# Side-chain swaps in a minibinder against a globin domain

The target is a globin domain-containing protein from an uncultured Tateyamaria species, and the sequence may represent just one domain. Its site is mostly helical, with hydrophobic side chains among charged and polar ones.

Target sequence: MAQIFPTDQEACVQRQDIKAVQASFNRVLPMRDEFSTTFYGRLFELAPSVRPMFPSDTTELRAKLVDTLDYVLLHLYNLDGLKSAVAELAQKHVDYGTLPDHFAPTGEALIHALDVHSKGGLTEAEQAAWLAVYTFISDTMIEAMENAKA

Starting 66-residue binder: MPILFFDFFDELIDKVSDGELEDIFNFVINNEDYNIDRLYRIVSRKKKKSPKSEKILKILKELLSQ

Here is the predicted structure of the unmutated complex.
Amino acid sequence: MAQIFPTDQEACVQRQDIKAVQASFNRVLPMRDEFSTTFYGRLFELAPSVRPMFPSDTTELRAKLVDTLDYVLLHLYNLDGLKSAVAELAQKHVDYGTLPDHFAPTGEALIHALDVHSKGGLTEAEQAAWLAVYTFISDTMIEAMENAKA
Amino acid sequence: MPILFFDFFDELIDKVSDGELEDIFNFVINNEDYNIDRLYRIVSRKKKKSPKSEKILKILKELLSQ
Repeated sequence: MAQIFPTDQEACVQRQDIKAVQASFNRVLPMRDEFSTTFYGRLFELAPSVRPMFPSDTTELRAKLVDTLDYVLLHLYNLDGLKSAVAELAQKHVDYGTLPDHFAPTGEALIHALDVHSKGGLTEAEQAAWLAVYTFISDTMIEAMENAKA
Repeated sequence: MPILFFDFFDELIDKVSDGELEDIFNFVINNEDYNIDRLYRIVSRKKKKSPKSEKILKILKELLSQ
């Protein structure tokens, strides 16, 4: 049974996780177009039901994926600020019809795309670090979406 | 996609306060593992730049040109 703590549990993302995700993402950046294409392709394979929520042409979203990840990675030193930013996204996701069940396939698609486009794959430590960061974000988003429903 | 789509990034980055930006900048400068280029790209994307944002951008640009 998972011990469910609020997303402000300080052990969720450690300093070594921050360094690992930043280093691995820097190695993916030269392949950013391939990375983002792989991410959406995998997401739609894992969760076909979400496809109608996205435009037919994902070109703009693919560019925004990289920018959004840069934003997240820079804010890992200030988790309170990151929570606030995620909370602002939560209202839009509620309006879009996003469900809590959508976050697992999104995380799987993300880590898959990172693993494919990081030369040699992600190390075990890098995979664990990305999972920790994604879990913090997804838990924060789910909580904020629940609070946003009025 | 629940976390990572649409144009929300531009709205989020414009809401980063000067205090938050200064904290991130000081952390990036004090840690060798950080990507100065990443911060430069983010600050460059702010639509409205305060005097503090402009100062940080200039410093980052100088660091990257070395």

All structures and outcomes here came from computation, and none was measured in the laboratory.

Initially, the binder's first helix lay against target Tyr71, Leu89 and His93, and its third against target Asp70 and Leu74. Each variant was made from the best design so far, the incumbent, and compared with it. Swapped residues always belong to the binder.

## Ile3 to Phe, Tyr34 to Asp and Arg45 to Lys

Ile3, in a loop, grazed target His93. In the third helix, Tyr34 hydrogen-bonded to the backbone of target Leu73 and rested on Tyr77, while Arg45 formed a salt bridge with target Asp67.

The variant ranked better and became the incumbent. Phe3 brushed target His93 and Thr106, Asp34 only skimmed Asn26, and Lys45 kept the bridge while packing on Asp67. No single swap could be credited.

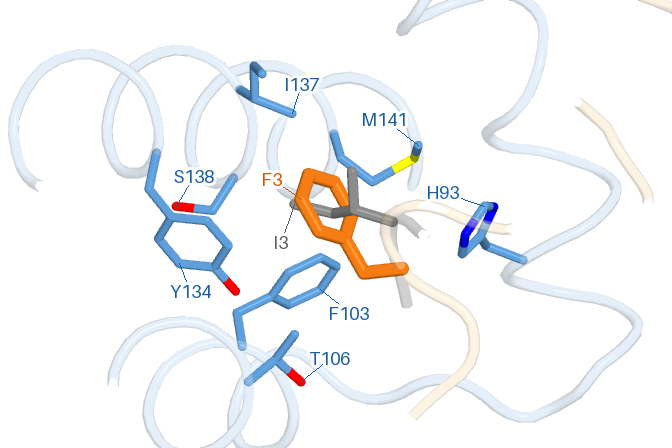
Ile3 to Phe near target His93 and Thr106, with the old side chain gray, the new one orange and target residues blue. Each close-up shows one of several predicted models, with close polar atoms joined by dashes; the text follows the consensus of the predictions, so the two can differ.

## Val16 to Ile

Val16, in the loop after the first helix, lightly touched target Tyr71 and His75. The swap was predicted to be tolerated, and the incumbent stayed. Ile16 packed on Tyr71, but its extra carbon apparently added little here.

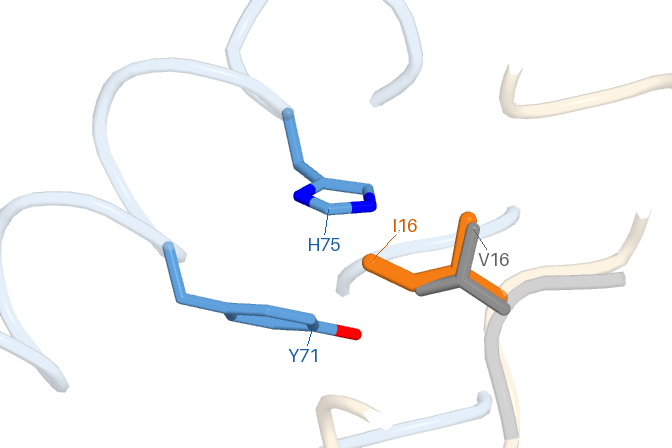
Val16 to Ile beside target Tyr71 and His75.

## Met1 to Gly, Glu32 to Asp and Arg38 to Ile

Met1 grazed target Phe54, and loop residue Glu32 had no stable partner. Arg38, in the third helix, hydrogen-bonded to target Asn26, formed a salt bridge with Asp70 and packed on Asp70, Leu73 and Leu74.

This combination was expected to reduce affinity and was dropped. Gly1 made no lasting contact, and Asp32 brushed target Gln22 and Tyr77. Ile38 retained packing on Asp70 and Leu74 but neither polar bond, a plausible though unisolated cause.

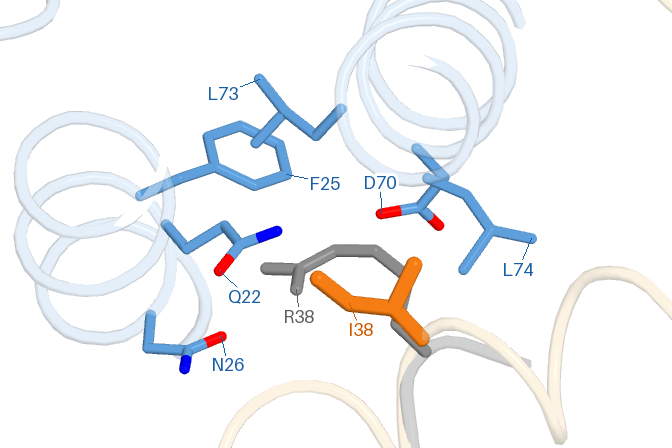
Arg38 to Ile among target Asn26, Asp70, Leu73 and Leu74.

## Phe9 to Ala

Phe9, in the first helix, lay on target Asp67, Thr68 and Tyr71. Trimming it was predicted to be advantageous, and this variant became the incumbent. Ala9 fitted against target Lys64, Asp67 and Thr68, while binder Val16 now packed on Tyr71. The ring may have crowded a largely polar patch where a methyl group let the helix settle.

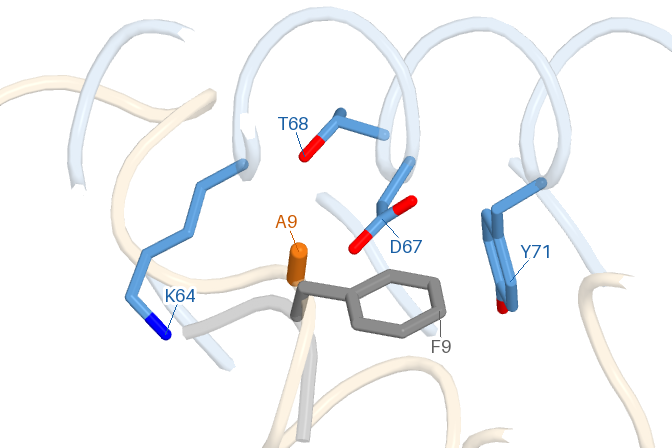
Phe9 to Ala facing target Lys64, Asp67, Thr68 and Tyr71.

## Asp7 to Phe

Asp7, also in the first helix, rested on target Leu61. The variant ranked level with the incumbent, which remained. Phe7 met the same leucine, but binder Phe5 lost contact with target Val72 and Val86, perhaps cancelling any hydrophobic gain.

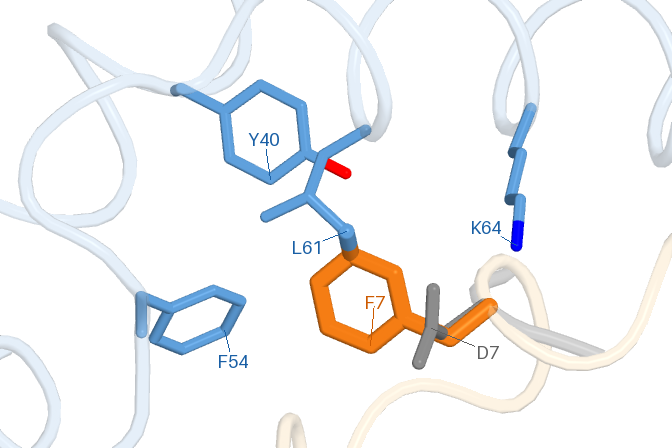
Asp7 to Phe near target Tyr40 and Leu61.

## Phe8 to Tyr, Val16 to Ile and Arg38 to Ile

Phe8, in the first helix, packed on target Leu89, Lys92 and His93. Val16 lay on target Tyr71, and Arg38 bonded to Asn26 and Asp70.

The variant ranked worse and was set aside. Tyr8 and Ile16 kept their partners, whereas Ile38 offered only packing, and binder Asp10 lost its salt bridge to target Lys64. The missing polar bonds were a likely cost.

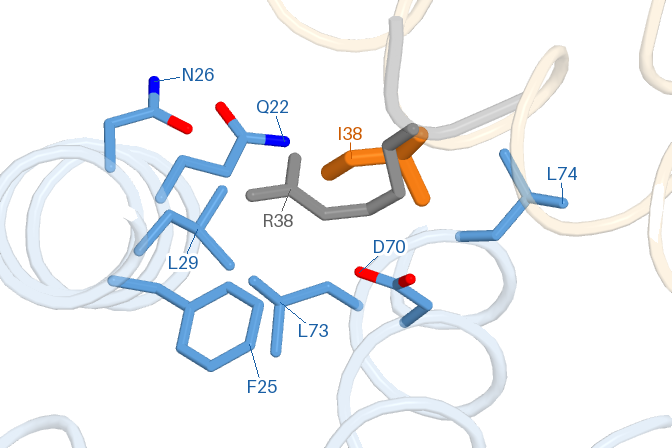
Arg38 to Ile near target Asn26, Asp70 and Leu74.

## Phe5 to Tyr, Phe6 to Ala and Arg38 to Leu

At the start of the first helix, Phe5 nestled among target Thr68, Val72, Val86, Leu89 and Ile137, and Phe6 among Phe39, Leu65, Thr68 and Thr106. Their backbones hydrogen-bonded to target His93 and Thr68, respectively. Arg38 held its usual polar partners.

These swaps were predicted to be severely damaging and were discarded. The binder shifted, leaving Tyr5 on target His93 and Tyr96, Ala6 on Leu61 and Lys64, and Leu38 with packing alone. A hydroxyl may suit a greasy pocket poorly, and alanine cannot fill a ring's space, but these effects were inseparable from losing the arginine.

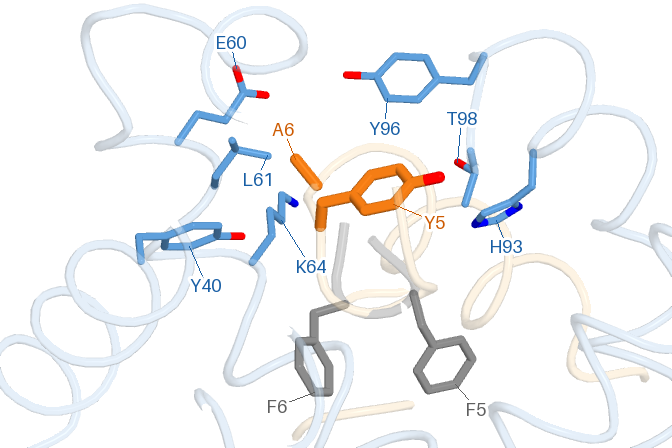
Phe5 to Tyr and Phe6 to Ala near target Leu61, Lys64, His93 and Tyr96, with the old binder laid onto the new pose.

## Arg38 to Ile

Arg38 lay across target Leu73 and Leu74 while bonding to Asn26 and Asp70. Alone, the swap was expected to reduce affinity sharply, so the arginine stayed. Ile38 merely packed on Asp70 and Leu74, and binder Glu32 lost its bonds to target Lys19 and Tyr77. This patch seemed to need both arginine's long aliphatic stem and its charged, hydrogen-bonding tip.

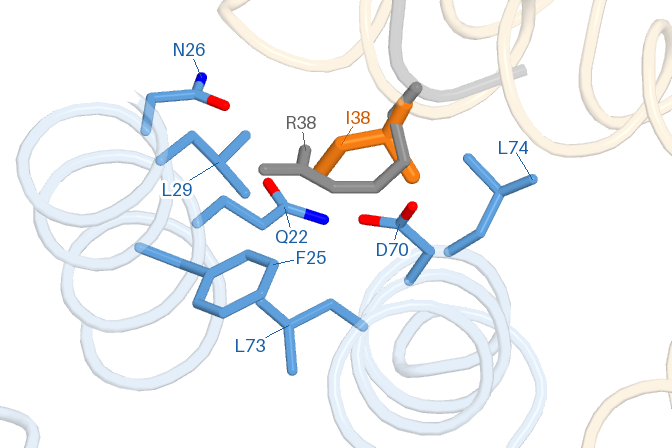
Arg38 to Ile facing target Asn26, Asp70, Leu73 and Leu74.

## Pro2 to Arg

Pro2, in the N-terminal loop, just reached target Tyr96. Arginine was predicted to be tolerated but was not adopted. It packed on target Met53 and Tyr96, contacts that were perhaps too peripheral to matter.

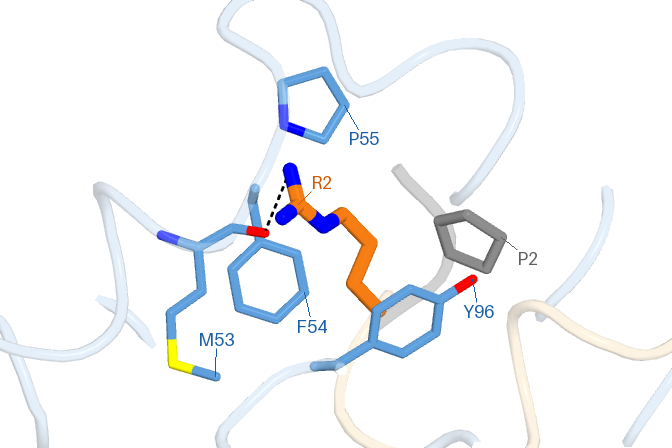
Pro2 to Arg beside target Met53 and Tyr96.

## Ile24 to Val

Ile24, in the second helix, packed on target His75. The variant ranked worse, leaving the incumbent in place. Val24 touched target Leu74 instead, which suggested that the longer side chain helped reach the histidine.

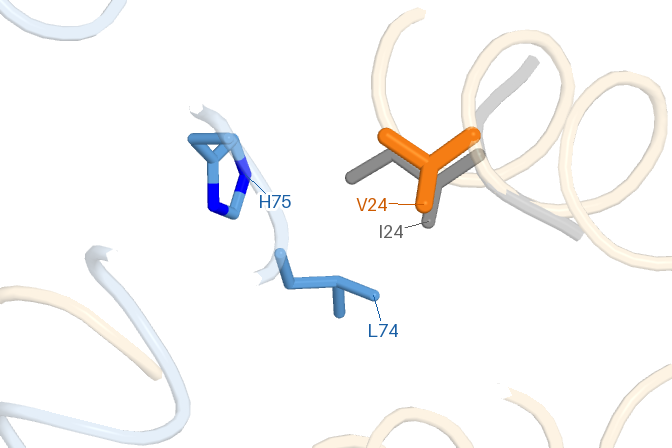
Ile24 to Val beside target Leu74 and His75.

## Pro2 to Thr and Ile13 to Asp

Pro2 grazed target Tyr96, and Ile13, in the first helix, skimmed Asp67 and Tyr71. The pair was predicted to be highly damaging and was rejected. Thr2 brushed target Phe54, and Asp13 had no stable contact. Binder Phe3 also lost target Met53 and Phe54, and binder Phe5 lost Thr68. A carboxylate near Asp67 may have been repelled, though neither swap was isolated.

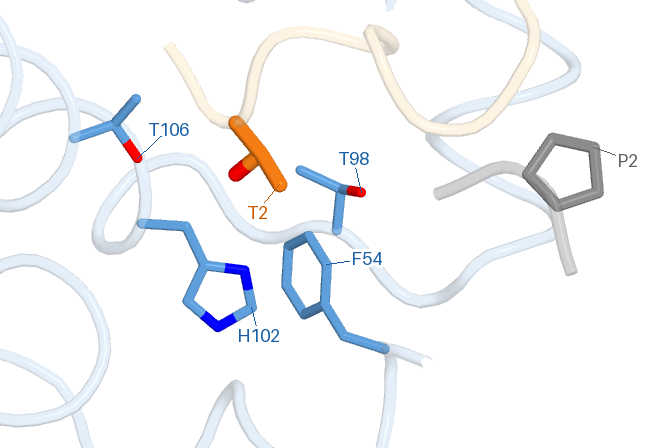
Pro2 to Thr near target Phe54 and Thr98, with the old binder laid onto the new pose.

## Phe3 to Ile

In the incumbent, Phe3 packed on target Met53, Phe54, Tyr96 and Thr98. Restoring isoleucine was expected to leave affinity about unchanged, and phenylalanine stayed. Ile3 kept Met53 and Phe54 and made a backbone hydrogen bond to Thr98, so either hydrophobic residue seemed adequate.

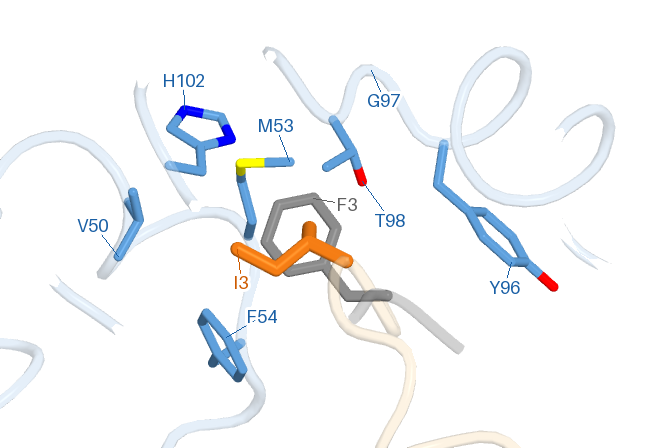
Phe3 to Ile among target Met53, Phe54, Tyr96 and Thr98.

## Glu32 to Asp

Glu32 formed a salt bridge with target Lys19 and a hydrogen bond with Tyr77. The shorter acid ranked about the same and was not carried forward. Asp32 preserved only the bridge, implying that the hydrogen bond contributed little.

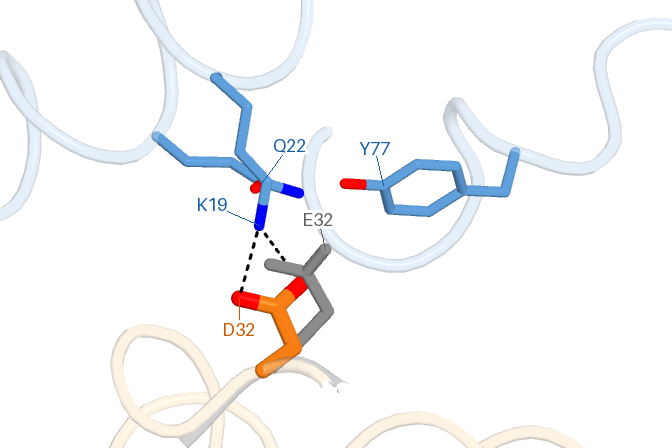
Glu32 to Asp near target Lys19 and Tyr77.

## Leu12 to Trp, Val28 to Leu and Glu32 to Trp

Leu12, in the first helix, sat against target Tyr71, Ala85 and Leu89. Val28, in the second, grazed target Leu74, and Glu32 bonded to Lys19 and Tyr77.

The variant ranked far worse and was abandoned. It could not be placed reliably on the target, so its contacts were unknown. The added bulk may have prevented a close fit, but no one swap could be blamed.

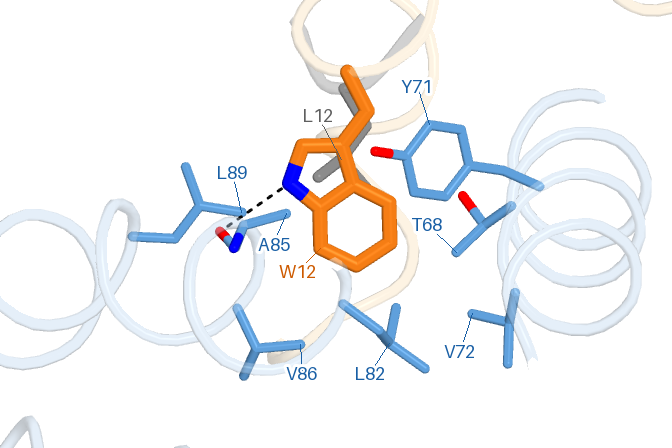
Leu12 to Trp with target Tyr71, Ala85 and Leu89.

## Ile13 to Met

Ile13 made only glancing contact with target Asp67 and Tyr71. Methionine was predicted to be strongly damaging, and the incumbent stood. Met13 packed on Tyr71, so the contacts did not explain the loss.

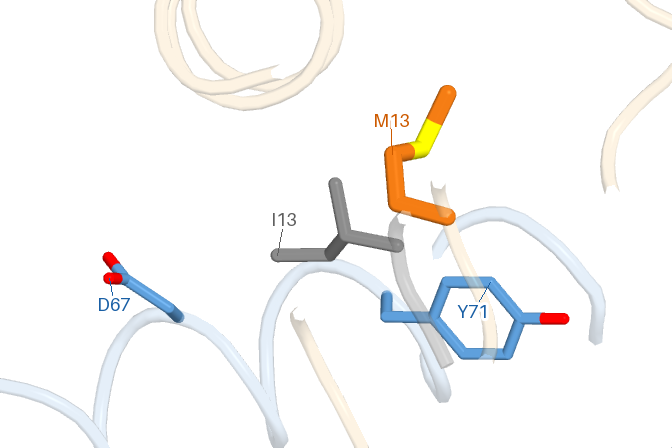
Ile13 to Met beside target Asp67 and Tyr71.

## Pro2 to Gly and Val16 to Ile

Pro2 brushed target Tyr96, and Val16 packed on Tyr71. Together the swaps were expected to enhance affinity, and both entered the incumbent. Gly2 skimmed target Leu61 and Tyr96, Ile16 covered Tyr71 and His75, and binder Phe3 gained target Val50. Glycine may have loosened the loop usefully, but it was never tested alone, and Ile16 had been neutral in an earlier background.

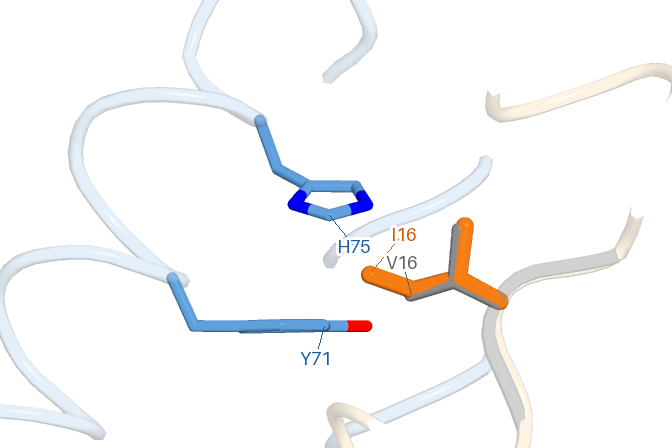
Val16 to Ile facing target Tyr71 and His75.

## Arg38 to Ile

In the new incumbent, Arg38 still bonded to target Asn26 and Asp70. The variant ranked worse and was not kept. Ile38 packed on target Asp70, Leu73 and Leu74, while binder Ile24 lost target His75. Packing alone apparently could not replace the polar bonds.

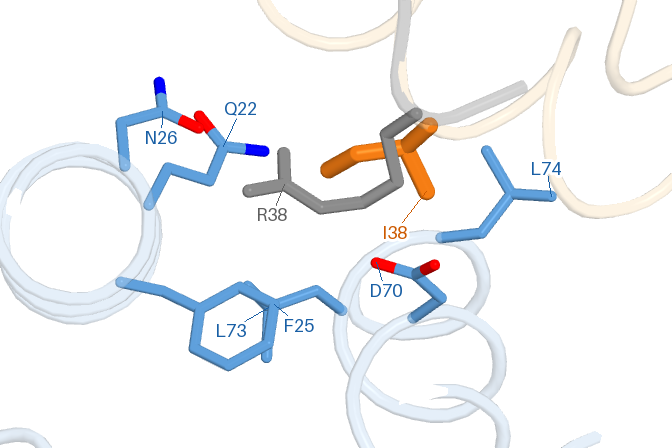
Arg38 to Ile with target Asn26, Asp70, Leu73 and Leu74.

## Leu63 to Ile

Leu63, in the fourth helix, had no lasting contact with the target. The swap was predicted to be tolerated, and the incumbent was retained. Ile63 likewise stayed clear of the interface, which probably explained its neutrality.

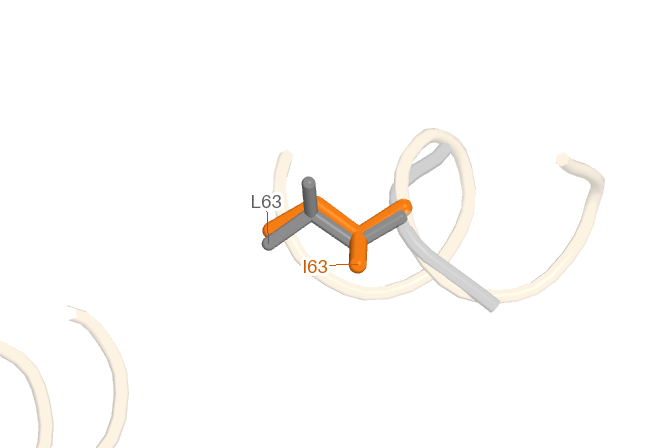
Leu63 to Ile, with no target residue close enough to draw.

## Phe8 to Tyr, Phe27 to Asp and Arg38 to Ile

Phe8 packed on target Leu89, Lys92 and His93. Phe27, in the second helix, lay on target Tyr77, and Arg38 bonded to Asn26 and Asp70.

The combination was expected to reduce affinity and was dropped. Tyr8 kept its contacts, Asp27 scarcely reached Tyr77, and Ile38 again lacked polar bonds. Since Ile38 alone had ranked worse, the other swaps' effects remained uncertain.

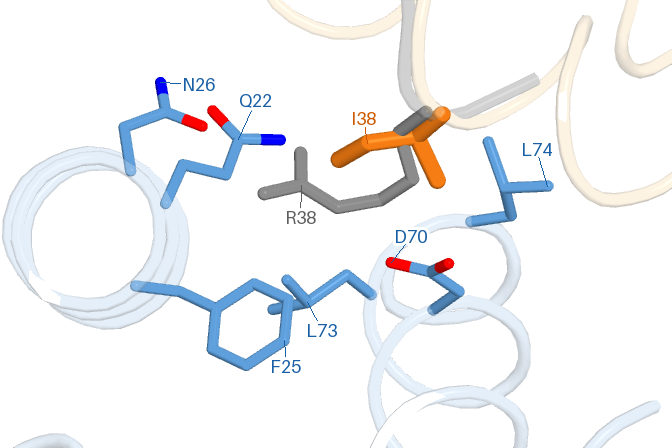
Arg38 to Ile beside target Asn26, Asp70 and Leu74.

## The final design

The overall best carried Pro2 to Gly, Ile3 to Phe, Phe9 to Ala, Val16 to Ile, Tyr34 to Asp and Arg45 to Lys. It ranked far better than the start, with a confidently predicted interface.

Final sequence: MGFLFFDFADELIDKISDGELEDIFNFVINNEDDNIDRLYRIVSKKKKKSPKSEKILKILKELLSQ

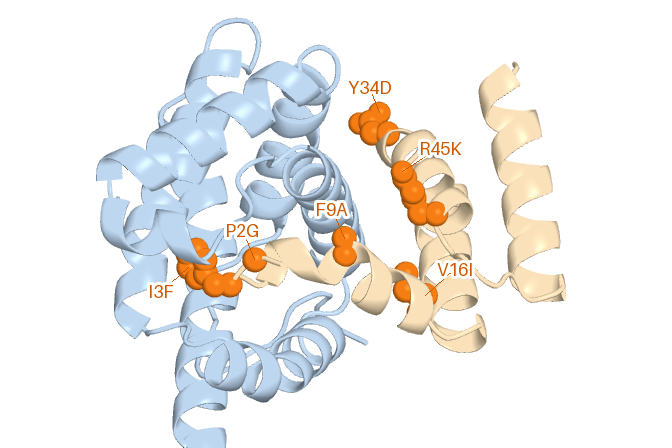
The final complex, with the target pale blue, the binder pale orange and side chains that differ from the start as orange spheres.

## What this target wants

The predictions favored a hydrophobic first helix. Binder Phe5 and Phe6 filled the space lined by target Phe39, Leu65, Val72, Val86 and Ile137, while binder Phe8 and Leu12 covered target Leu89, although none was tested singly. Binder position 9 did better with alanine than phenylalanine, position 3 accepted phenylalanine or isoleucine, and position 24 preferred isoleucine to valine against target His75.

The clearest polar preference was for binder Arg38, bonded to target Asn26 and Asp70. In the model, binder Glu11, Lys15, Glu32, Arg41 and Lys45 added salt bridges to target Lys92, Glu88, Lys19, Asp70 and Asp67, respectively.

The predictions argued against isoleucine at binder position 38 and methionine at 13. Less certainly, because they came in combinations, they disfavored aspartate at 13, tyrosine at 5 with alanine at 6 and leucine at 38, and added bulk at 12, 28 and 32.